# Fitting an antibody to a DUF1499 domain

This site on a DUF1499 domain-containing protein from an unclassified Endozoicomonas poses a mixed chemical problem: aromatic loops offer surface to bury, while the acidic helix beside them needs water or polar partners. All structures and binding outcomes here are computed, and none is measured in an assay.

Target: MSCPDTPNCVSSQATGDQYIAPLVAPESTSKSNTPEIKQTLIDILSRWPRTEVTSNKNNIITAVISSRWMGFKDDLVLVVNNDESVDVRSSSRTGHYDFGVNRERVEELRGDLTR

Starting antibody Fv: VH: QVQLQESGPGLVKPSETLSLTCTVSGGSISVRDVYWGWIRQPPGKGLEWIGSISRTGVTQYNPSLKSRVTISVDTSKNQFSLKMNSMTAADTAVYYCARLGLPEEYDEDGQPYLAFPYWGQGTLVTVSS VL: QSALTQPPSVSGAPGQRVAISCTGSSAIDEDINYVHWYQQLPRTAPKLLIYGNSKRPSGVPDRFSGSQSGTSASLVITGLQPEDEADYFCQSLDDSLKALVFGTGTKVTVL

Predicted structure:
């Protein structure tokens, strides 16, 4: 999952200015497996304002955030990998400049995951 | 309530790097949905946004200045800073730090307003040999 | 070229109404962007006067009002008072420039 060439997308599988590091599971004494990390992410997203988890099938979580800049919705996609890394894309549905909101969203999620 | 204060040298030689720090008091810098910004105003002229930074370190820069600007945040010191390389006489200005965003004010779509409700006093930076 | 254009000056007598325009084809769109307004008294930092097109922060008198239509915004001062003599700037997020932009500024003179 990569980004279109628009000023409103970040992805762990993009390059250049659109790149953002994957999320990593917090260090744990028991070394949690994929289902525990997935549930943690879902719990975090369920507490976020204006956020709806739209799918959680298999290793993939999708959510929609009604944080429209210029009146549009943002999409968040999380893919939980076997090595406990989480590939991520955060993107706006319109082609307008997002003032870095999609990048900030991923960094806020990274922070919440370690707490 | 929230107060901002700029600190740093008022005189910079041409080609040198400007370094300014903004100290935030009366509230935490680590606030969700706000940004911490730098704006400058050449004497007798208008305002120019330089860039901003979030509590997580996400930056946005004015593309006209991006190549020579770095903004950073230190949440443990409740401070954020500006570095601007390769200063010239055209960079002589009052430099303001300011908070971007209003606490708990959101539009009908739940987005924060990108306005500057709190400003520092400003510090004059003169570029002269 | 500035993304937000304002008249360089406007004037009025005490008690009168003045209006300040702010125009920008990529920085003002009533379906997308908000316009904010600042008052700057001499030798002071700007002060937020209007945000979200028309909202007043606490402590700003109701003789200040703002509106937006199309690619233009307006700040109106009614009941003009001597202390309103200042520079006024609009501000928005310019989608084309990918930057926060301030208007060219308007000096209000009270006659």
């Amino acid at each position: 999952m990569s980004c279109p060439d628009t000023p409103n997308c970040v992805s762990s599988q993009a390059t250049g200015d659109q790149y953002i590091a994957p999320l990593v599971a917090p260090e744990s004494t028991s070394k949690s497996n994929t289902p525990e990390i997935k549930q943690t992410l879902i719990d975090i997203l369920s507490r976020w304002p204006r956020t709806e988890v739209t799918s959680n099938k298999n290793n993939i979580i999708t959510a929609v955030i009604s944080s429209r800049w210029m009146g549009f919705k943002d999409d968040l996609v999380l893919v939980v990998n076997n090595d406990e890394s989480v590939d991520v894309r955060s993107s706006s549905r319109t082609g307008h400049y997002d003032f870095g909101v999609n990048r900030e969203r991923v960094e806020e999620l990274r922070g919440d995951l370690t707490r | 309530q929230v107060q901002l204060q700029e600190s740093g040298p008022g005189l910079v030689k041409p080609s040198e790097t400007l370094s300014l720090t903004c100290t935030v008091s009366g509230g935490s810098i680590s606030v969700r949905d706000v940004y911490w910004g730098w704006i400058r105003q050449p004497p007798g002229k208008g305002l120019e946004w330089i860039g901003s930074i979030s509590r997580t370190g996400v930056t946005q820069y004015n593309p006209s200045l991006k190549s020579r600007v770095t903004i950073s945040v230190d949440t443990s010191k409740n401070q954020f800073s500006l570095k601007m390389n390769s200063m010239t006489a055209a960079d002589t200005a009052v430099y303001y730090c300011a908070r971007l965003g209003l606490p708990e004010e959101y539009d009908e779509d739940g987005q924060p307003y990108l306005a500057f409700p709190y400003w520092g006093q400003g510090t004059l930076v003169t570029v002269s040999s | 070229q500035s993304a937000l254009t304002q008249p360089p000056s406007v004037s009025g007598a005490p008690g009168q109404r003045v209006a300040i325009s702010c125009t920008g084809s990529s920085a003002i769109d009533e379906d997308i962007n908000y316009v904010h307004w600042y008052q700057q008294l001499p030798r002071t930092a700007p002060k937020l006067l209007i945000y979200g097109n028309s909202k007043r922060p606490s402590g700003v008198p109701d003789r200040f009002s703002g509106s937006q239509s199309g690619t233009s915004a307006s700040l109106v001062i009614t009941g003009l008072q001597p202390e309103d003599e200042a520079d006024y700037f609009c501000q928005s997020l310019d989608d084309s420039l990918k930057a926060l932009v301030f208007g060219t500024g308007t000096k209000v003179t009270v006659l």

Numbering is sequential along each chain, and binder residues are marked heavy or light. Each variant is compared with the parent sequence, the best design so far.

## CDR-H2 and CDR-L3

Problem: Would heavy R55H + light L93V + light L100Y make the binder better?

Solution: Probably not; it looks far worse. In the parent, heavy R55 forms a salt bridge with target E108, both leucines touch target F99, and light L93 also meets target W69 and Y97. The variant cannot be placed reliably, so the cause is unclear.

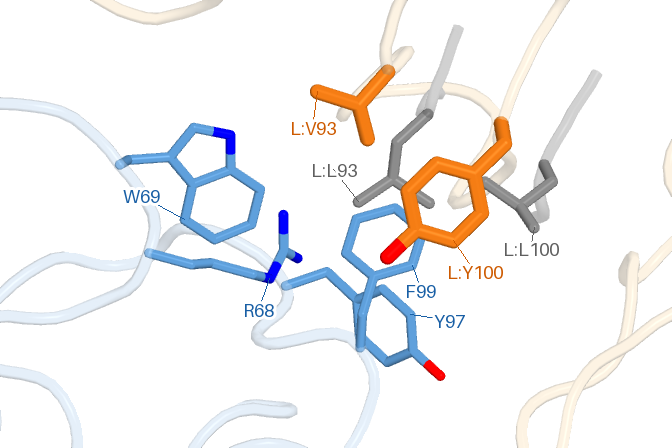
Light L93V + L100Y near target W69, Y97 and F99, with old side chains gray, new ones orange and target residues blue. Only one of the repeated predictions is pictured each time, with dashes for its possible hydrogen bonds; the text follows the consensus of the predictions, so the two can differ.

Problem: Is heavy T56K + V58A predicted to strengthen or weaken binding?

Solution: It is predicted to weaken it greatly. Heavy T56 hydrogen-bonds to target E104 and, with heavy V58, lies against the helix. No dependable pose emerges. Lysine suits the acidic surroundings in charge, but losing two compact, branched side chains may spoil the fit.

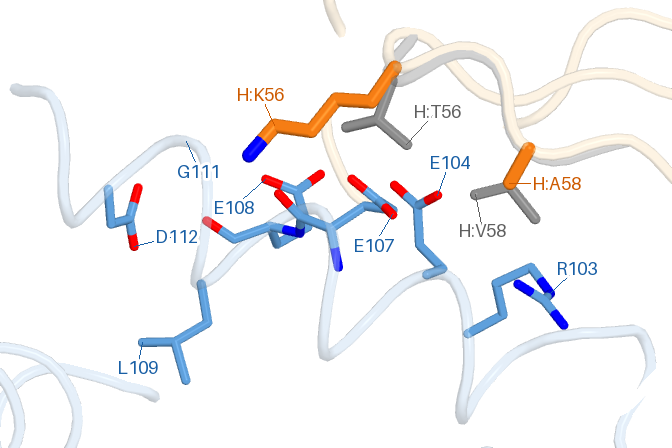
Heavy T56K + V58A laid onto the parent's pose beside target R103, E104, E107 and E108.

## CDR-H3

Problem: Does heavy L100R + L114I reduce binding?

Solution: Yes, predicted binding falls sharply. Both positions still touch target F99, but heavy 114 loses target W69 and heavy Y35 loses target F99. A charge beside the ring, or isoleucine's different branching, may disturb the packing.

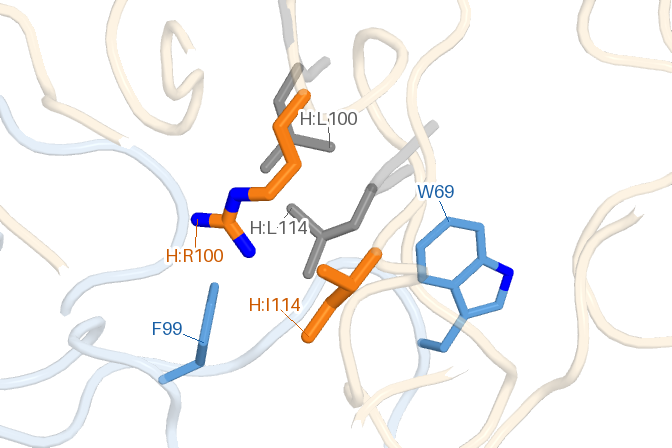
Heavy L100R + L114I with target W69 and F99.

Problem: What would you expect from heavy Y106D + D109V?

Solution: Expect much stronger binding, probably. Heavy 106 has no lasting target contact before or after. Heavy D109 only grazes the target, whereas valine rests on target P49. Heavy E108 gains contact with target R68 and W69, and heavy Y113 with target W69. The loop may settle more favorably, though neither substitution can claim the credit alone. This variant becomes the parent.

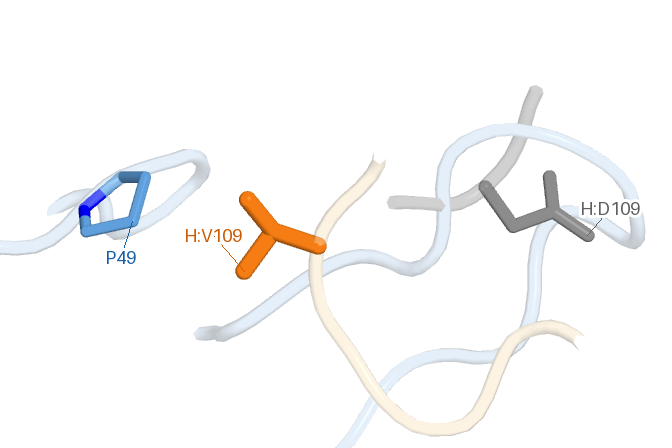
Heavy D109V beside target P49, with the old binder laid onto the new pose.

## The helix and the neighboring loops

Problem: Does heavy T56I + light D31S + light K55L help or harm binding?

Solution: It harms predicted binding badly. Isoleucine keeps the helix packing but lacks the hydroxyl that bonds to target E104. Light 31 still only brushes target M70 and F72. Light 55 loses target W69, and heavy E108 stops packing against target R68 and W69. Either the lost hydrogen bond or the loosened loop contacts could matter.

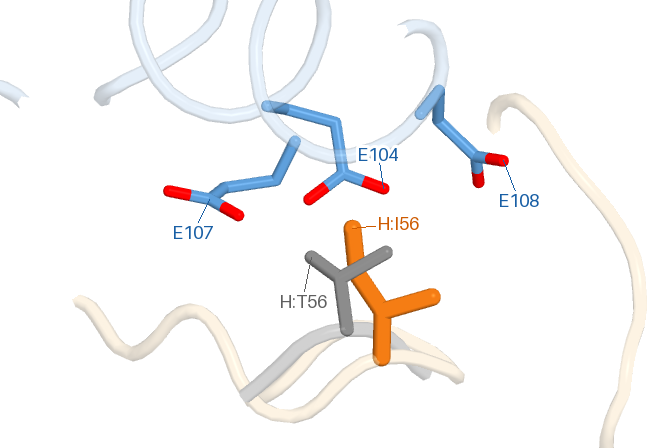
Heavy T56I against target E104, E107 and E108.

Problem: Would heavy R55Q + Y113F + L114A improve the binder?

Solution: Probably not; it looks worse. Glutamine avoids arginine's closeness to positive target R115, but trades the salt bridge with target E108 for a hydrogen bond. Heavy 113 loses its hydrogen bond and packing with target W69, and alanine no longer reaches target F99. New contacts with target Y97 and R50 apparently do not compensate.

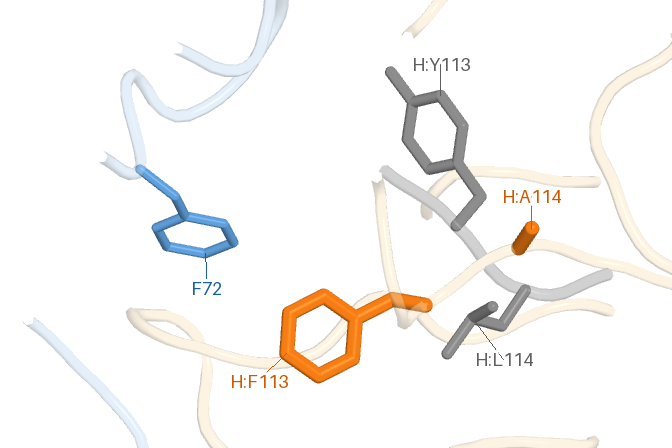
Heavy Y113F + L114A with target F72, the old binder laid onto the new pose.

Problem: Is heavy V58W + light I32T predicted to strengthen or weaken binding?

Solution: It is predicted to weaken it severely. Heavy V58 sits against target R103 and E107, and light I32 against target H96. Tryptophan may crowd the helix while threonine offers less nonpolar surface, but without a trustworthy pose this is conjecture.

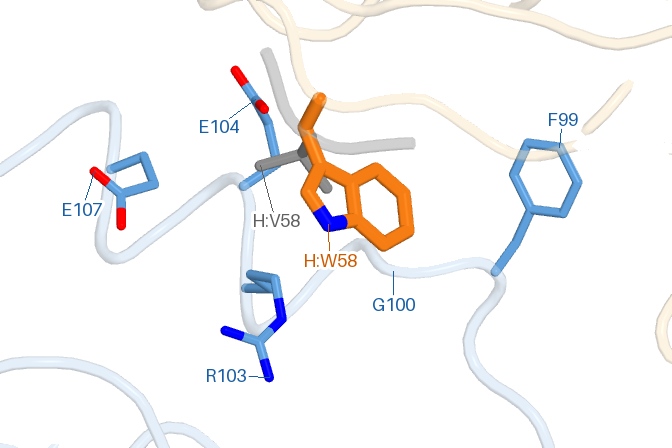
Heavy V58W near target R103, E104 and E107.

Problem: Does heavy L100E + light K98G reduce binding?

Solution: Yes, the modelled binding drops. Glutamate still touches target F99, but puts a charge against a nonpolar ring. Glycine removes the long side chain lying on target P7 and Y97. Heavy T56 also loses target E108, and gains elsewhere along target H96, Y97 and F99 seem insufficient.

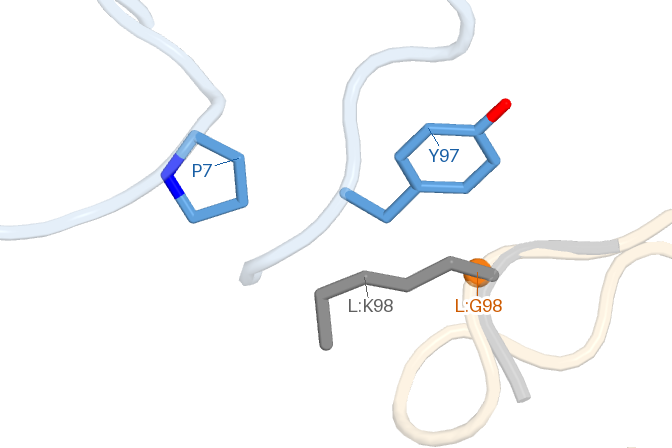
Light K98G beside target P7 and Y97.

## Around the aromatic residues

Problem: What would you expect from light L93W + L100V?

Solution: Expect much weaker binding. These leucines contact target Y97 and F99, respectively, and the variant finds no convincing pose. Enlarging one and shortening the other fares as poorly as the earlier, opposite arrangement, suggesting that shape matters as well as hydrophobicity.

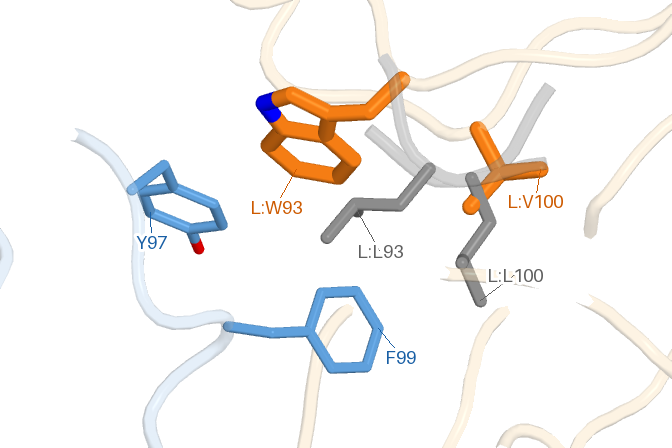
Light L93W + L100V with target Y97 and F99.

Problem: Does heavy R55H + V58T + Q60N help or harm binding?

Solution: It harms it, by prediction. Histidine replaces the salt bridge to target E108 with a hydrogen bond and packing. Threonine bonds to target E104 but leaves target E107. Asparagine keeps the bond to target Y97 and adds one to the target F99 backbone, but loses target G100. Extra hydrogen bonds may not repay the lost charge pairing and packing.

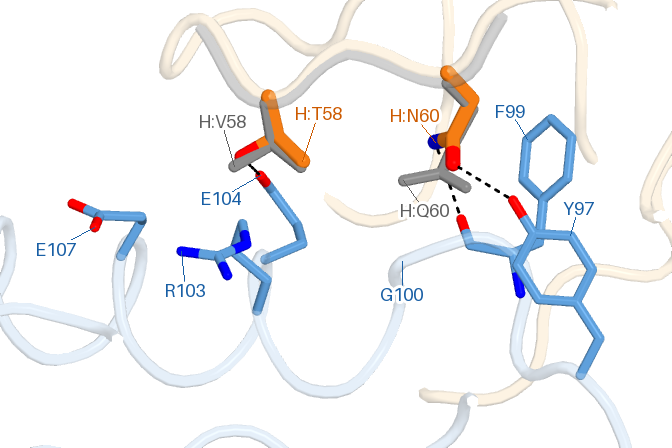
Heavy V58T + Q60N among target Y97, F99, R103, E104 and E107.

Problem: Would heavy S52G + light D31L make the binder better?

Solution: Probably not; it looks worse. Glycine gives up a faint touch on target F99, and leucine, like aspartate, only skims target M70 and F72. Light I32 gains target F72, but heavy Y113 stops packing on target W69 and light D95 loses its bond to the target Y97 backbone. The cost may therefore be indirect.

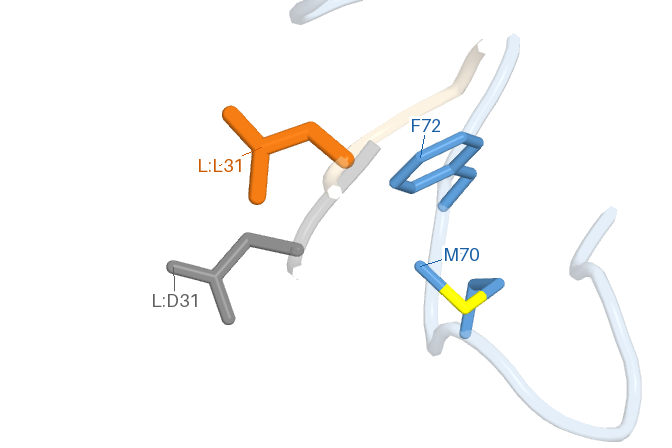
Light D31L near target M70 and F72.

## CDR-H1 and the third loops

Problem: Is heavy Y35W + V109D + Y113F predicted to strengthen or weaken binding?

Solution: It is predicted to strengthen it. The larger tryptophan keeps target F99 and also reaches target V101, plausibly burying more nonpolar surface. Restored heavy D109 holds target P49 and hydrogen-bonds through its backbone to target R50, so valine is not required there. Phenylalanine loses the hydrogen bond to target W69 but stays against it, unlike in the variant with heavy L114A. All three carry forward into the new parent.

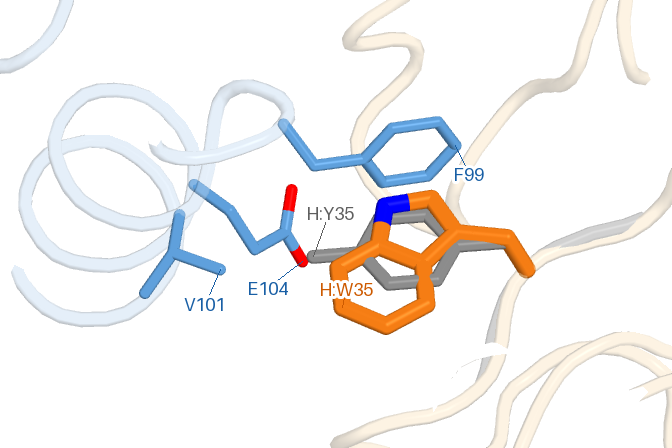
Heavy Y35W with target F99, V101 and E104.

Problem: Does heavy R32Y + heavy E108D + light D95Y reduce binding?

Solution: Yes, it lowers predicted binding. Heavy R32 forms salt bridges with target E108 and D112, where tyrosine offers only packing and a hydrogen bond. Heavy D108 preserves the salt bridge to target R68. Light Y95 lies on target H96 and Y97 without aspartate's hydrogen bonds, and heavy F113 loses target W69. The rings seem poor replacements for these polar links.

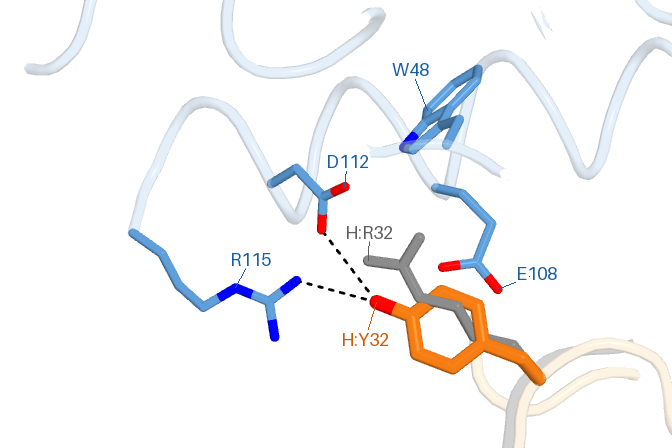
Heavy R32Y near target E108, D112 and R115.

Problem: What would you expect from heavy G110F + light D95K + light L100D?

Solution: Expect far weaker binding, most likely. Phenylalanine finds no stable contact where glycine grazes target R50. Lysine loses the hydrogen bonds to target H96 and Y97, and aspartate hardly meets target F99, perhaps because burying its charge is costly. The binder shifts, and its heavy chain loses packing on target V101, W69 and F99.

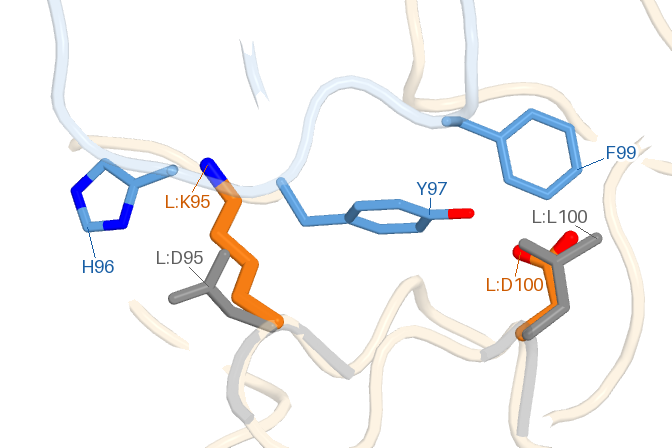
Light D95K + L100D with target H96, Y97 and F99.

## What this target wants

The best design carries heavy Y35W + Y106D + Y113F. It has a confidently modelled interface and is predicted to bind far better than the start.

Final sequence: VH: QVQLQESGPGLVKPSETLSLTCTVSGGSISVRDVWWGWIRQPPGKGLEWIGSISRTGVTQYNPSLKSRVTISVDTSKNQFSLKMNSMTAADTAVYYCARLGLPEEDDEDGQPFLAFPYWGQGTLVTVSS VL: QSALTQPPSVSGAPGQRVAISCTGSSAIDEDINYVHWYQQLPRTAPKLLIYGNSKRPSGVPDRFSGSQSGTSASLVITGLQPEDEADYFCQSLDDSLKALVFGTGTKVTVL

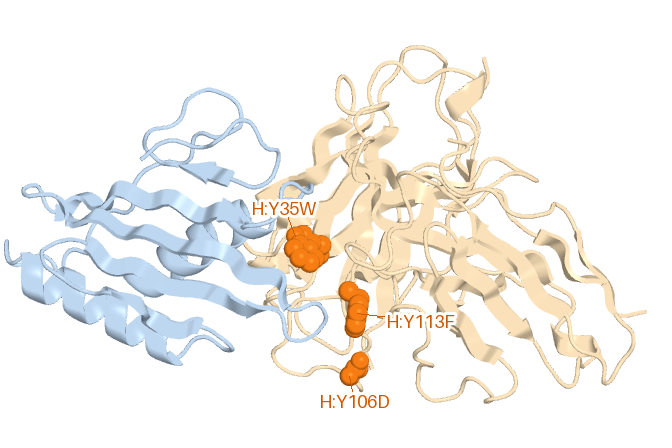
The final complex, with the target pale blue, the binder pale orange and side chains that differ from the start as orange spheres.

Because substitutions come in groups, preferences at single positions are inferences. The predictions favor enclosing target F99 with aromatic heavy W35 and W49 and leucines at heavy 100, heavy 114 and light 100. Along the helix, they favor arginines at heavy 32 and 55 for the acids, hydroxyls at heavy 54 and 56 for target E104, and compact heavy V58.

Around target H96 and Y97, they favor hydrogen bonds from heavy Q60 and light D95, with packing from light I32, L93 and K98. For target W69 and R68, they favor a ring at heavy 113, light K55 and an acid at heavy 108.

They disfavor charges beside target F99, resizing the leucines, much added bulk at heavy 58, and trading salt bridges for neutral contacts.